User: How can a nanobody grip a surface where hydrophobic side chains lie among charged groups and exposed backbone? The target is an ERCC4 domain-containing protein from Treponema, possibly just one domain of it.

Target: MINTYNESDLHKSLKEHFCPKNGKKEQPLLGSICDILCDGGQVIEIQTSNLSALRVKLEKFLPSHKVLIIYPIAVDAYIQVLNEDGSTRHRRKSPKHGSFFQIFRELSGLYHLIDNKNLSFKLVYISCEVIKADTGPKKRRSYRPGVINKKLIEIHSTEDYKNMKAICKKTLDLLPEEFTNQDIKNIGAKSYASYTSWFLSKAGLTSSEGKRGRFKLYKKI

Starting nanobody: EVQLVESGGGLVQAGGSLRLSCAASGFTFSDATLTWYRQAPGKQRVVVASITHDDWIAYSNSVKGRFTISRDNAKNTVYLQMNSLKPEDTAVYYCAAWDLDSSGSTIVEYWGQGTQVTVSS

Predicted starting complex, target first:
Amino acid sequence: MINTYNESDLHKSLKEHFCPKNGKKEQPLLGSICDILCDGGQVIEIQTSNLSALRVKLEKFLPSHKVLIIYPIAVDAYIQVLNEDGSTRHRRKSPKHGSFFQIFRELSGLYHLIDNKNLSFKLVYISCEVIKADTGPKKRRSYRPGVINKKLIEIHSTEDYKNMKAICKKTLDLLPEEFTNQDIKNIGAKSYASYTSWFLSKAGLTSSEGKRGRFKLYKKI
Amino acid sequence: EVQLVESGGGLVQAGGSLRLSCAASGFTFSDATLTWYRQAPGKQRVVVASITHDDWIAYSNSVKGRFTISRDNAKNTVYLQMNSLKPEDTAVYYCAAWDLDSSGSTIVEYWGQGTQVTVSS
Repeated sequence: MINTYNESDLHKSLKEHFCPKNGKKEQPLLGSICDILCDGGQVIEIQTSNLSALRVKLEKFLPSHKVLIIYPIAVDAYIQVLNEDGSTRHRRKSPKHGSFFQIFRELSGLYHLIDNKNLSFKLVYISCEVIKADTGPKKRRSYRPGVINKKLIEIHSTEDYKNMKAICKKTLDLLPEEFTNQDIKNIGAKSYASYTSWFLSKAGLTSSEGKRGRFKLYKKI
Repeated sequence: EVQLVESGGGLVQAGGSLRLSCAASGFTFSDATLTWYRQAPGKQRVVVASITHDDWIAYSNSVKGRFTISRDNAKNTVYLQMNSLKPEDTAVYYCAAWDLDSSGSTIVEYWGQGTQVTVSS
């Protein structure tokens, strides 16, 4: 398995972009390595994949440090598939578009931090290049080439949330007092609707009683 | 008090040029990342260009080759030189500064009030 052995170019570019002057990169803190540690104790983490993988780090850092998560959302992606020799086999625009709601899939392992006031988020809406290649043994090859790198093309916009509750409030403000996953889909969540309803309930922001038709009915608390 | 004040907007013909300025006070300008944003009527605010404290520069694809961001730390001013203007560039342009707060413990972003740019055909 060799998707990549190195930090992705996307992660590096965002770290360069979001490192303040007094920030130091790749610093040891409390037995872990943080992406950026600032002189006053602010931690900045660039998370280009699974936020739940940071759970142990966050539990160590948050008691004494403010942590800002920089979370990129690829609203546009271009897929570049490479041949074995590194030349481009083809390049296409992905039909998939990231959205705000994908954050709820990422928050699933962090619901216990819902009330934490030291954890903040900057959602960064980007275009990126996704580089794929066949990386298996020469005689055996996957029909589904794997991701080996991502590159930043541009930053479109950003959104700041001072805590997890602010992310949830944005979502709940778009929903009626009682709602189903269909209502969540209708505000733009698409395939993330179940992650959204699950997280809101697990974090104690909604309850579930009864059904509306065949759909589970949620109520704001 | 932190202030960011944009100037240099106005009405211009397509193909023309404008230079926006953003004068800053109340924070250590040389430490901050400066970003120009724009917001067209009925649309969300989007990034145009940014420049870090160490001169790492990014542009949106729609302005690359036409716009140039620069900073003058001695004057506490960030600039956006806009050439080959198109009607699609019509928007309110905002400057913003991203840095640590005065205590050094919290990241903040400061915003100007914006300047209107209108590009007529």

Expert: It has to combine nonpolar packing with well-placed polar partners. All structures and binding outcomes here are computed, not measured. Numbering runs sequentially along each chain.

At the start, the binder's CDR1 and CDR2 loops meet target His17, Pro20 and Lys21. CDR3 covers target Phe18, Ile44 and Leu68 and their polar surroundings, while the framework lies against the target strand from Glu154 to Ser157. Each mutant carries mutations in the binder and is compared with the parent, the best design so far.

User: What happens with aspartate in place of Thr35 and valine in place of Thr106?

Expert: The pair is expected to hurt badly. Thr35 has no steady target contact, whereas Thr106 hydrogen-bonds to target Lys66, which valine's side chain cannot do. The mutant has no reliable pose, and neither mutation can be singled out.

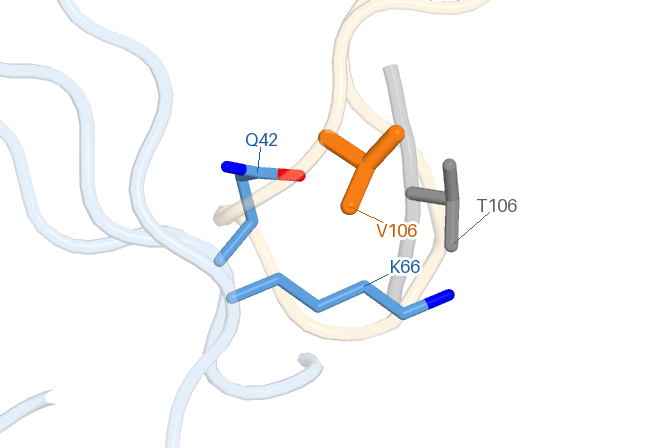
Valine (orange) in place of Thr106 (gray), overlaid on the parent's pose, with target Gln42 and Lys66 (blue). In every panel, a dashed line is a polar contact in that particular model; the text follows the consensus of the predictions, so the two can differ.

User: And threonine in place of Asp54, with valine in place of Ile107?

Expert: These are expected to help greatly, and the mutant becomes the parent. Asp54 sits near target Glu16, so neutral threonine plausibly relieves repulsion. Val107 keeps the backbone hydrogen bond to target Gln42 and the packing against Ile44, and leans on Pro20 instead of Leu68. Binder Trp98 moves its packing from Pro20 to Leu68 and gains a bond to the backbone of target Phe18. The credit belongs to the pair.

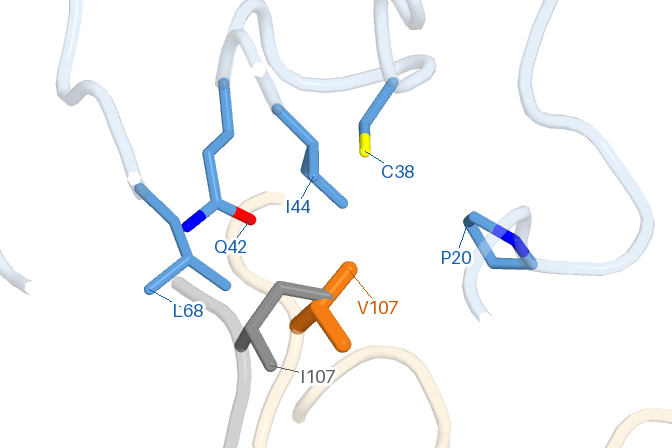
Valine in place of Ile107, with target Pro20, Cys38, Gln42, Ile44 and Leu68.

User: What about asparagine in place of Asp31?

Expert: Predicted binding hardly changes, so the parent stays. Asparagine still rests against target Lys21 but loses the salt bridge, suggesting that this charge pair adds little.

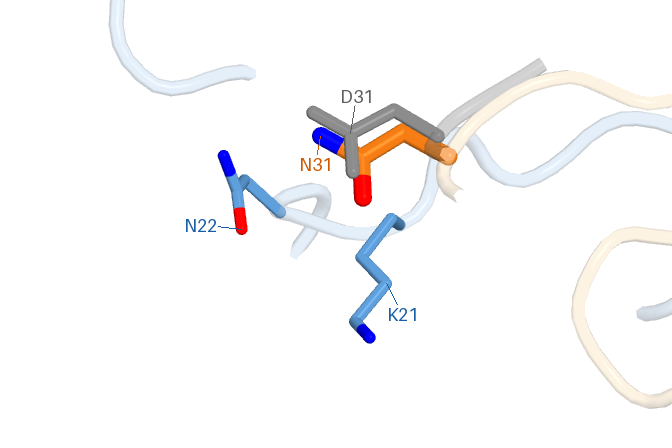
Asparagine in place of Asp31, with target Lys21 and Asn22.

User: Methionine in place of Leu34?

Expert: No real difference is expected, and leucine remains. Neither side chain makes steady contact with the target from this CDR1 position.

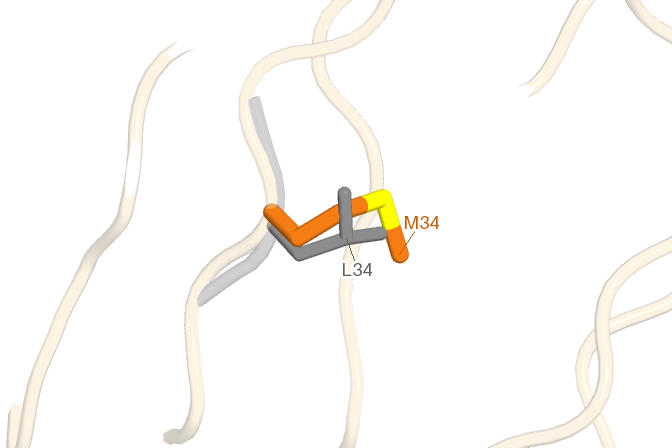
Methionine in place of Leu34, with no target residue close enough to draw.

User: How does asparagine in place of Ser50 fare?

Expert: It is expected to hurt severely. This CDR2 serine just grazes target His17, and the larger amide may not fit there, though the mutant's pose is too uncertain to tell.

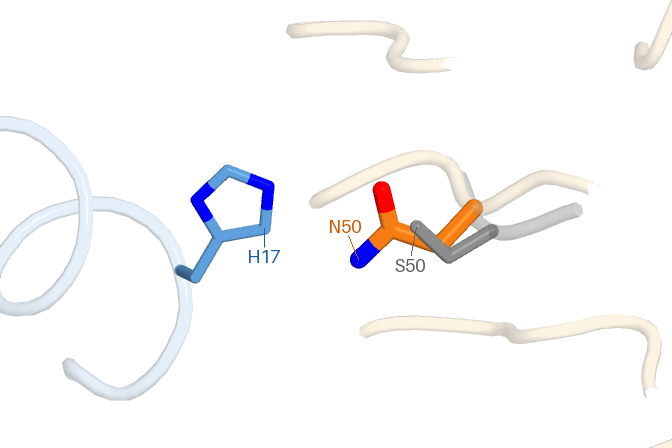
Asparagine in place of Ser50, with target His17.

User: Tyrosine in place of Asp31, together with valine in place of Thr54?

Expert: Together they are expected to hurt a great deal. In the parent, Asp31 pairs with target Lys21 and Thr54 has no steady partner. Both replacements are more hydrophobic, which may suit this charged edge poorly, but no dependable pose shows the cause.

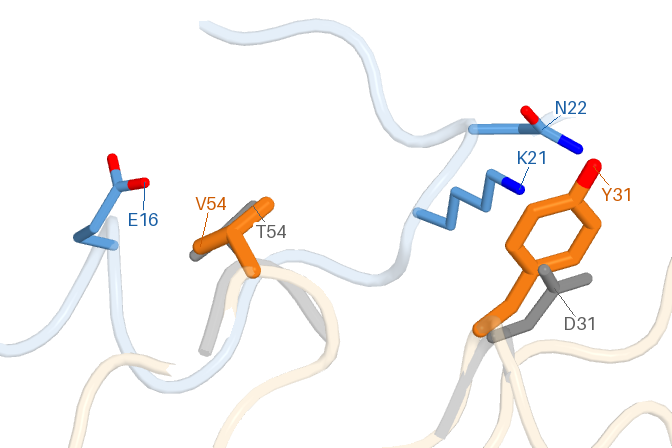
Tyrosine in place of Asp31 and valine in place of Thr54, overlaid on the parent's pose, with target Glu16, Lys21 and Asn22.

User: What about lysine in place of Ser105 and leucine in place of Thr106?

Expert: On this parent, they are expected to hurt sharply. Ser105 brushes target Gly40, Gly41 and Gln42, and Thr106 lightly meets Gln42 and Lys66. The mutant cannot be placed reliably, and such faint contacts don't explain so large a loss.

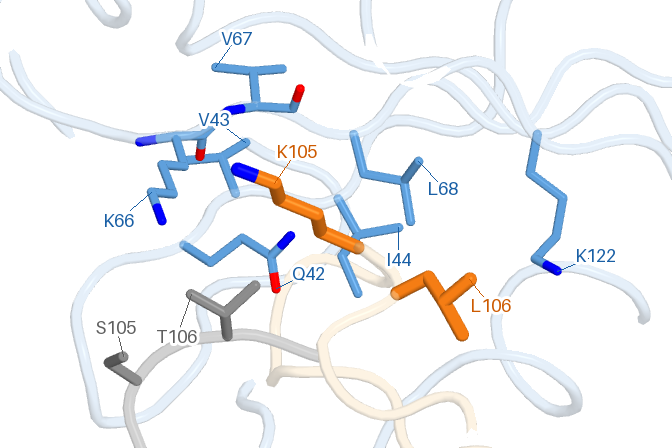
Lysine in place of Ser105 and leucine in place of Thr106, overlaid on the parent's pose, with target residues including Gln42, Ile44 and Lys66.

User: And serine in place of Gly104?

Expert: This mutation is expected to help, and it is carried forward. Glycine's backbone hydrogen bond to target Gly40 gives way to a glancing contact with Lys66, while binder Leu100 loses its packing against target Pro20 and Cys38. The contacts don't account for the gain.

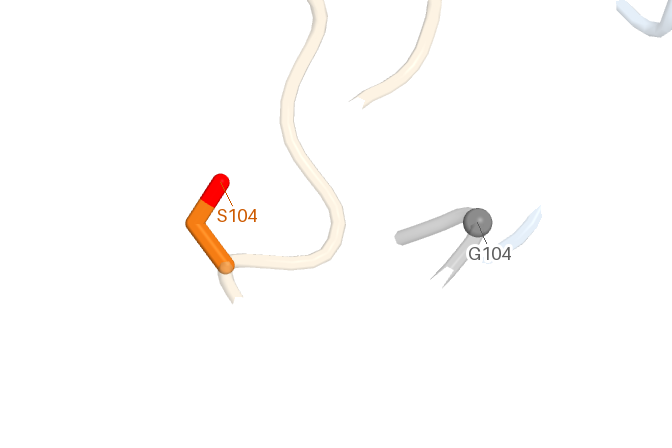
Serine in place of Gly104, with the old binder overlaid on the new pose and no target residue close enough to draw.

User: Glutamate in place of Ser103, plus leucine in place of Thr106?

Expert: That combination is expected to hurt. Position 103 has no steady target contact either way, and leucine lies against target Gln42 and Lys66 just as threonine does. The added negative charge might be unfavorable, but its effect isn't isolated.

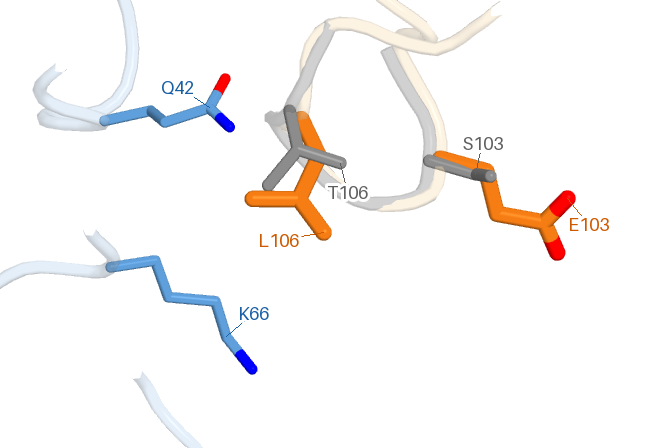
Glutamate in place of Ser103 and leucine in place of Thr106, with target Gln42 and Lys66.

User: What does asparagine in place of Val107 do?

Expert: It is expected to hurt heavily, leaving no trustworthy pose. Valine nestles against target Pro20 and Ile44. An amide there would probably shed water without finding replacement hydrogen bonds on those nonpolar side chains.

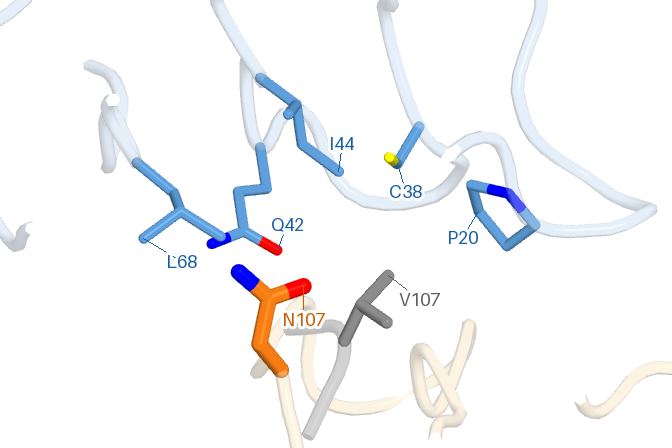
Asparagine in place of Val107, with target Pro20, Cys38, Gln42, Ile44 and Leu68.

User: Leucine in place of Ala58?

Expert: Leucine is expected to help substantially, making this mutant the parent. Alanine has no steady target contact, but the longer side chain reaches from CDR2 to target Leu152 and Ile155, probably burying more hydrophobic surface. Elsewhere, binder Asp31, Thr33 and Thr54 gain hydrogen bonds to target Lys21, His17 and Glu16, respectively, while binder Gln44 and His53 lose theirs to Ser157 and Cys19.

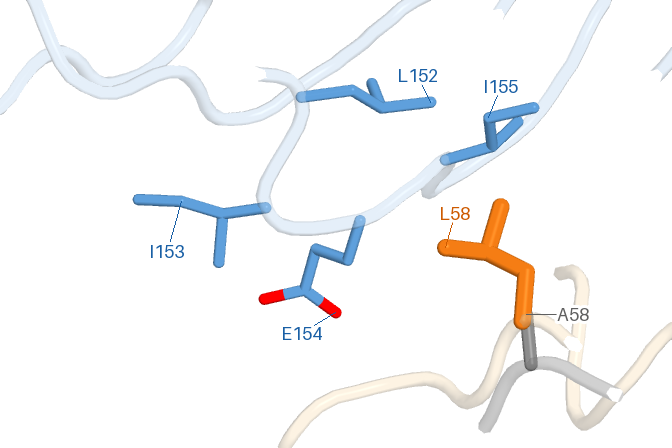
Leucine in place of Ala58, with target Leu152, Ile153, Glu154 and Ile155.

User: How about isoleucine in place of Trp98 and glutamine in place of Ser105?

Expert: These mutations are expected to hurt greatly. Tryptophan spans target Phe18, Leu68 and Lys122 and hydrogen-bonds to the Phe18 backbone, whereas isoleucine keeps only the Phe18 packing. Gln105 settles against target Gly40, and binder His53 loses its packing with Pro20. Removing the broad indole ring is the likelier cause, though it isn't tested alone.

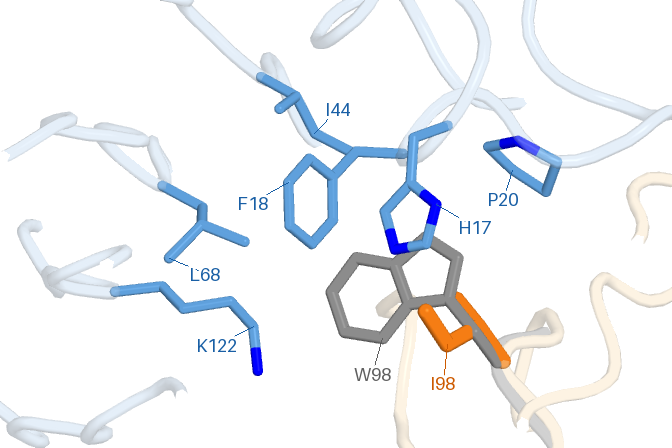
Isoleucine in place of Trp98, with target residues including Phe18, Leu68 and Lys122.

User: Serine in place of Thr33?

Expert: The prediction is about level, so threonine stays. Its hydrogen bond to the backbone of target His17 disappears, and binder Val107 no longer packs against Ile44. New bonds from binder Gln44 and His53 to the target may compensate.

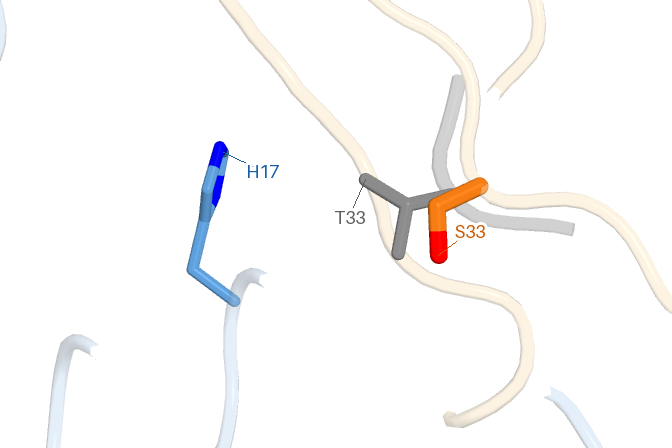
Serine in place of Thr33, with target His17.

User: And asparagine in place of Leu100, with isoleucine in place of Ser105?

Expert: Combined, they are expected to hurt badly. In the parent, Leu100 rests on target Asp39, and Ser105 skims Asp39, Gly40 and Gln42. The mutations may disturb CDR3, but without a credible pose the cause stays open.

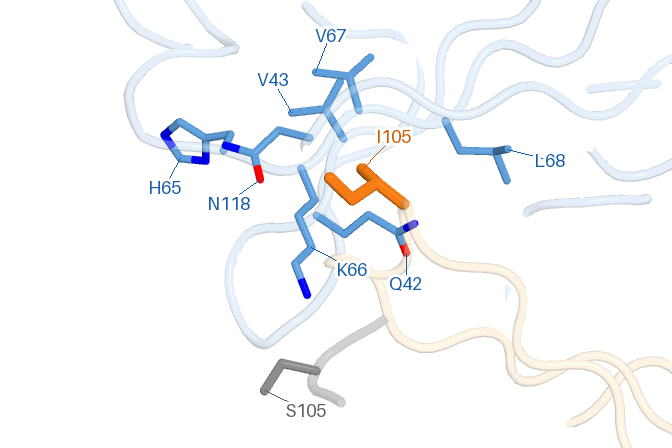
Isoleucine in place of Ser105, overlaid on the parent's pose, with target residues including Gln42, Lys66 and Leu68.

User: What about lysine in place of Ser105 alone?

Expert: It is expected neither to help nor to hurt, and the parent stands. Lysine lies more closely against target Gly40, and binder Gln44 regains its bond to target Ser157, with no clear benefit.

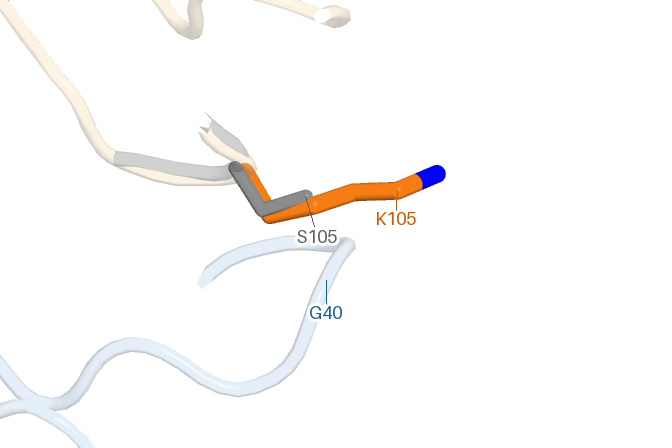
Lysine in place of Ser105, with target Gly40.

User: And lysine in place of Ser105 with leucine in place of Thr106, on the current parent?

Expert: Expected binding is essentially unchanged, so neither is kept. Lys105 meets target Gly40, and Leu106 preserves the packing against Gln42 and Lys66. The same pair is predicted to be very harmful in the parent lacking Ser104 and Leu58, so its effect appears to depend on the rest of the binder.

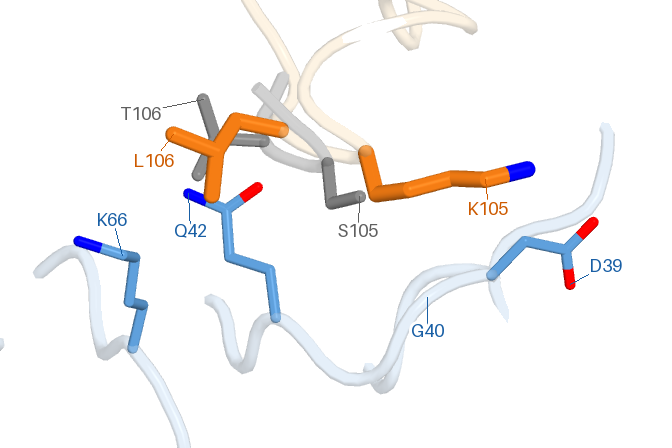
Lysine in place of Ser105 and leucine in place of Thr106, with target Asp39, Gly40, Gln42 and Lys66.

User: Which design ranks highest overall?

Expert: The one with threonine in place of Asp54, leucine in place of Ala58, serine in place of Gly104 and valine in place of Ile107. It is predicted to bind far better than the start, with a confidently modelled interface.

Its sequence: EVQLVESGGGLVQAGGSLRLSCAASGFTFSDATLTWYRQAPGKQRVVVASITHTDWILYSNSVKGRFTISRDNAKNTVYLQMNSLKPEDTAVYYCAAWDLDSSSSTVVEYWGQGTQVTVSS

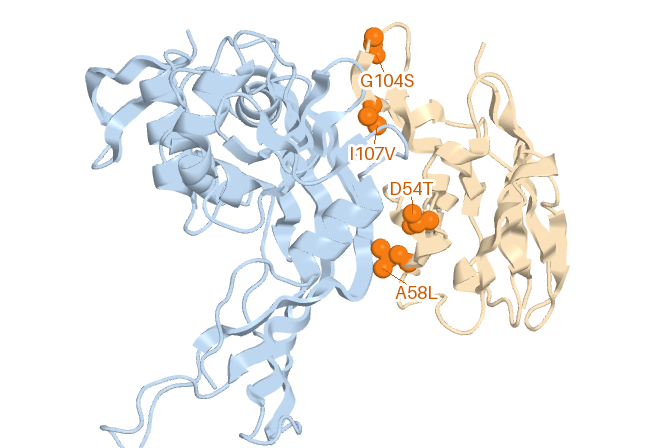
The whole final complex, with the target pale blue, the binder pale orange and side chains that differ from the start as orange spheres.

User: So what does this target want from a binder?

Expert: The predictions favor nonpolar side chains on its hydrophobic patches: leucine at binder position 58 for target Leu152 and Ile155, valine at 107 for Pro20, Cys38 and Ile44, and probably tryptophan at 98 for Phe18 and Leu68. They also favor a small serine at 50 beside target His17, serine at 104 for unclear reasons, and apparently a neutral, polar residue at 54 near target Glu16.

Binder Val47 and Asn61 hold the target strand, His53 and Trp56 cover the region around target His17 and Pro20, and Glu109 pairs with target Lys122, though no mutant tests these positions. Conservative changes at 31, 33 and 34 look tolerable.

The predictions argue against asparagine at 50 or 107 and, less directly, against shrinking Trp98 or putting a negative charge beside target Glu16. Combined CDR3 mutations are best judged afresh on each parent.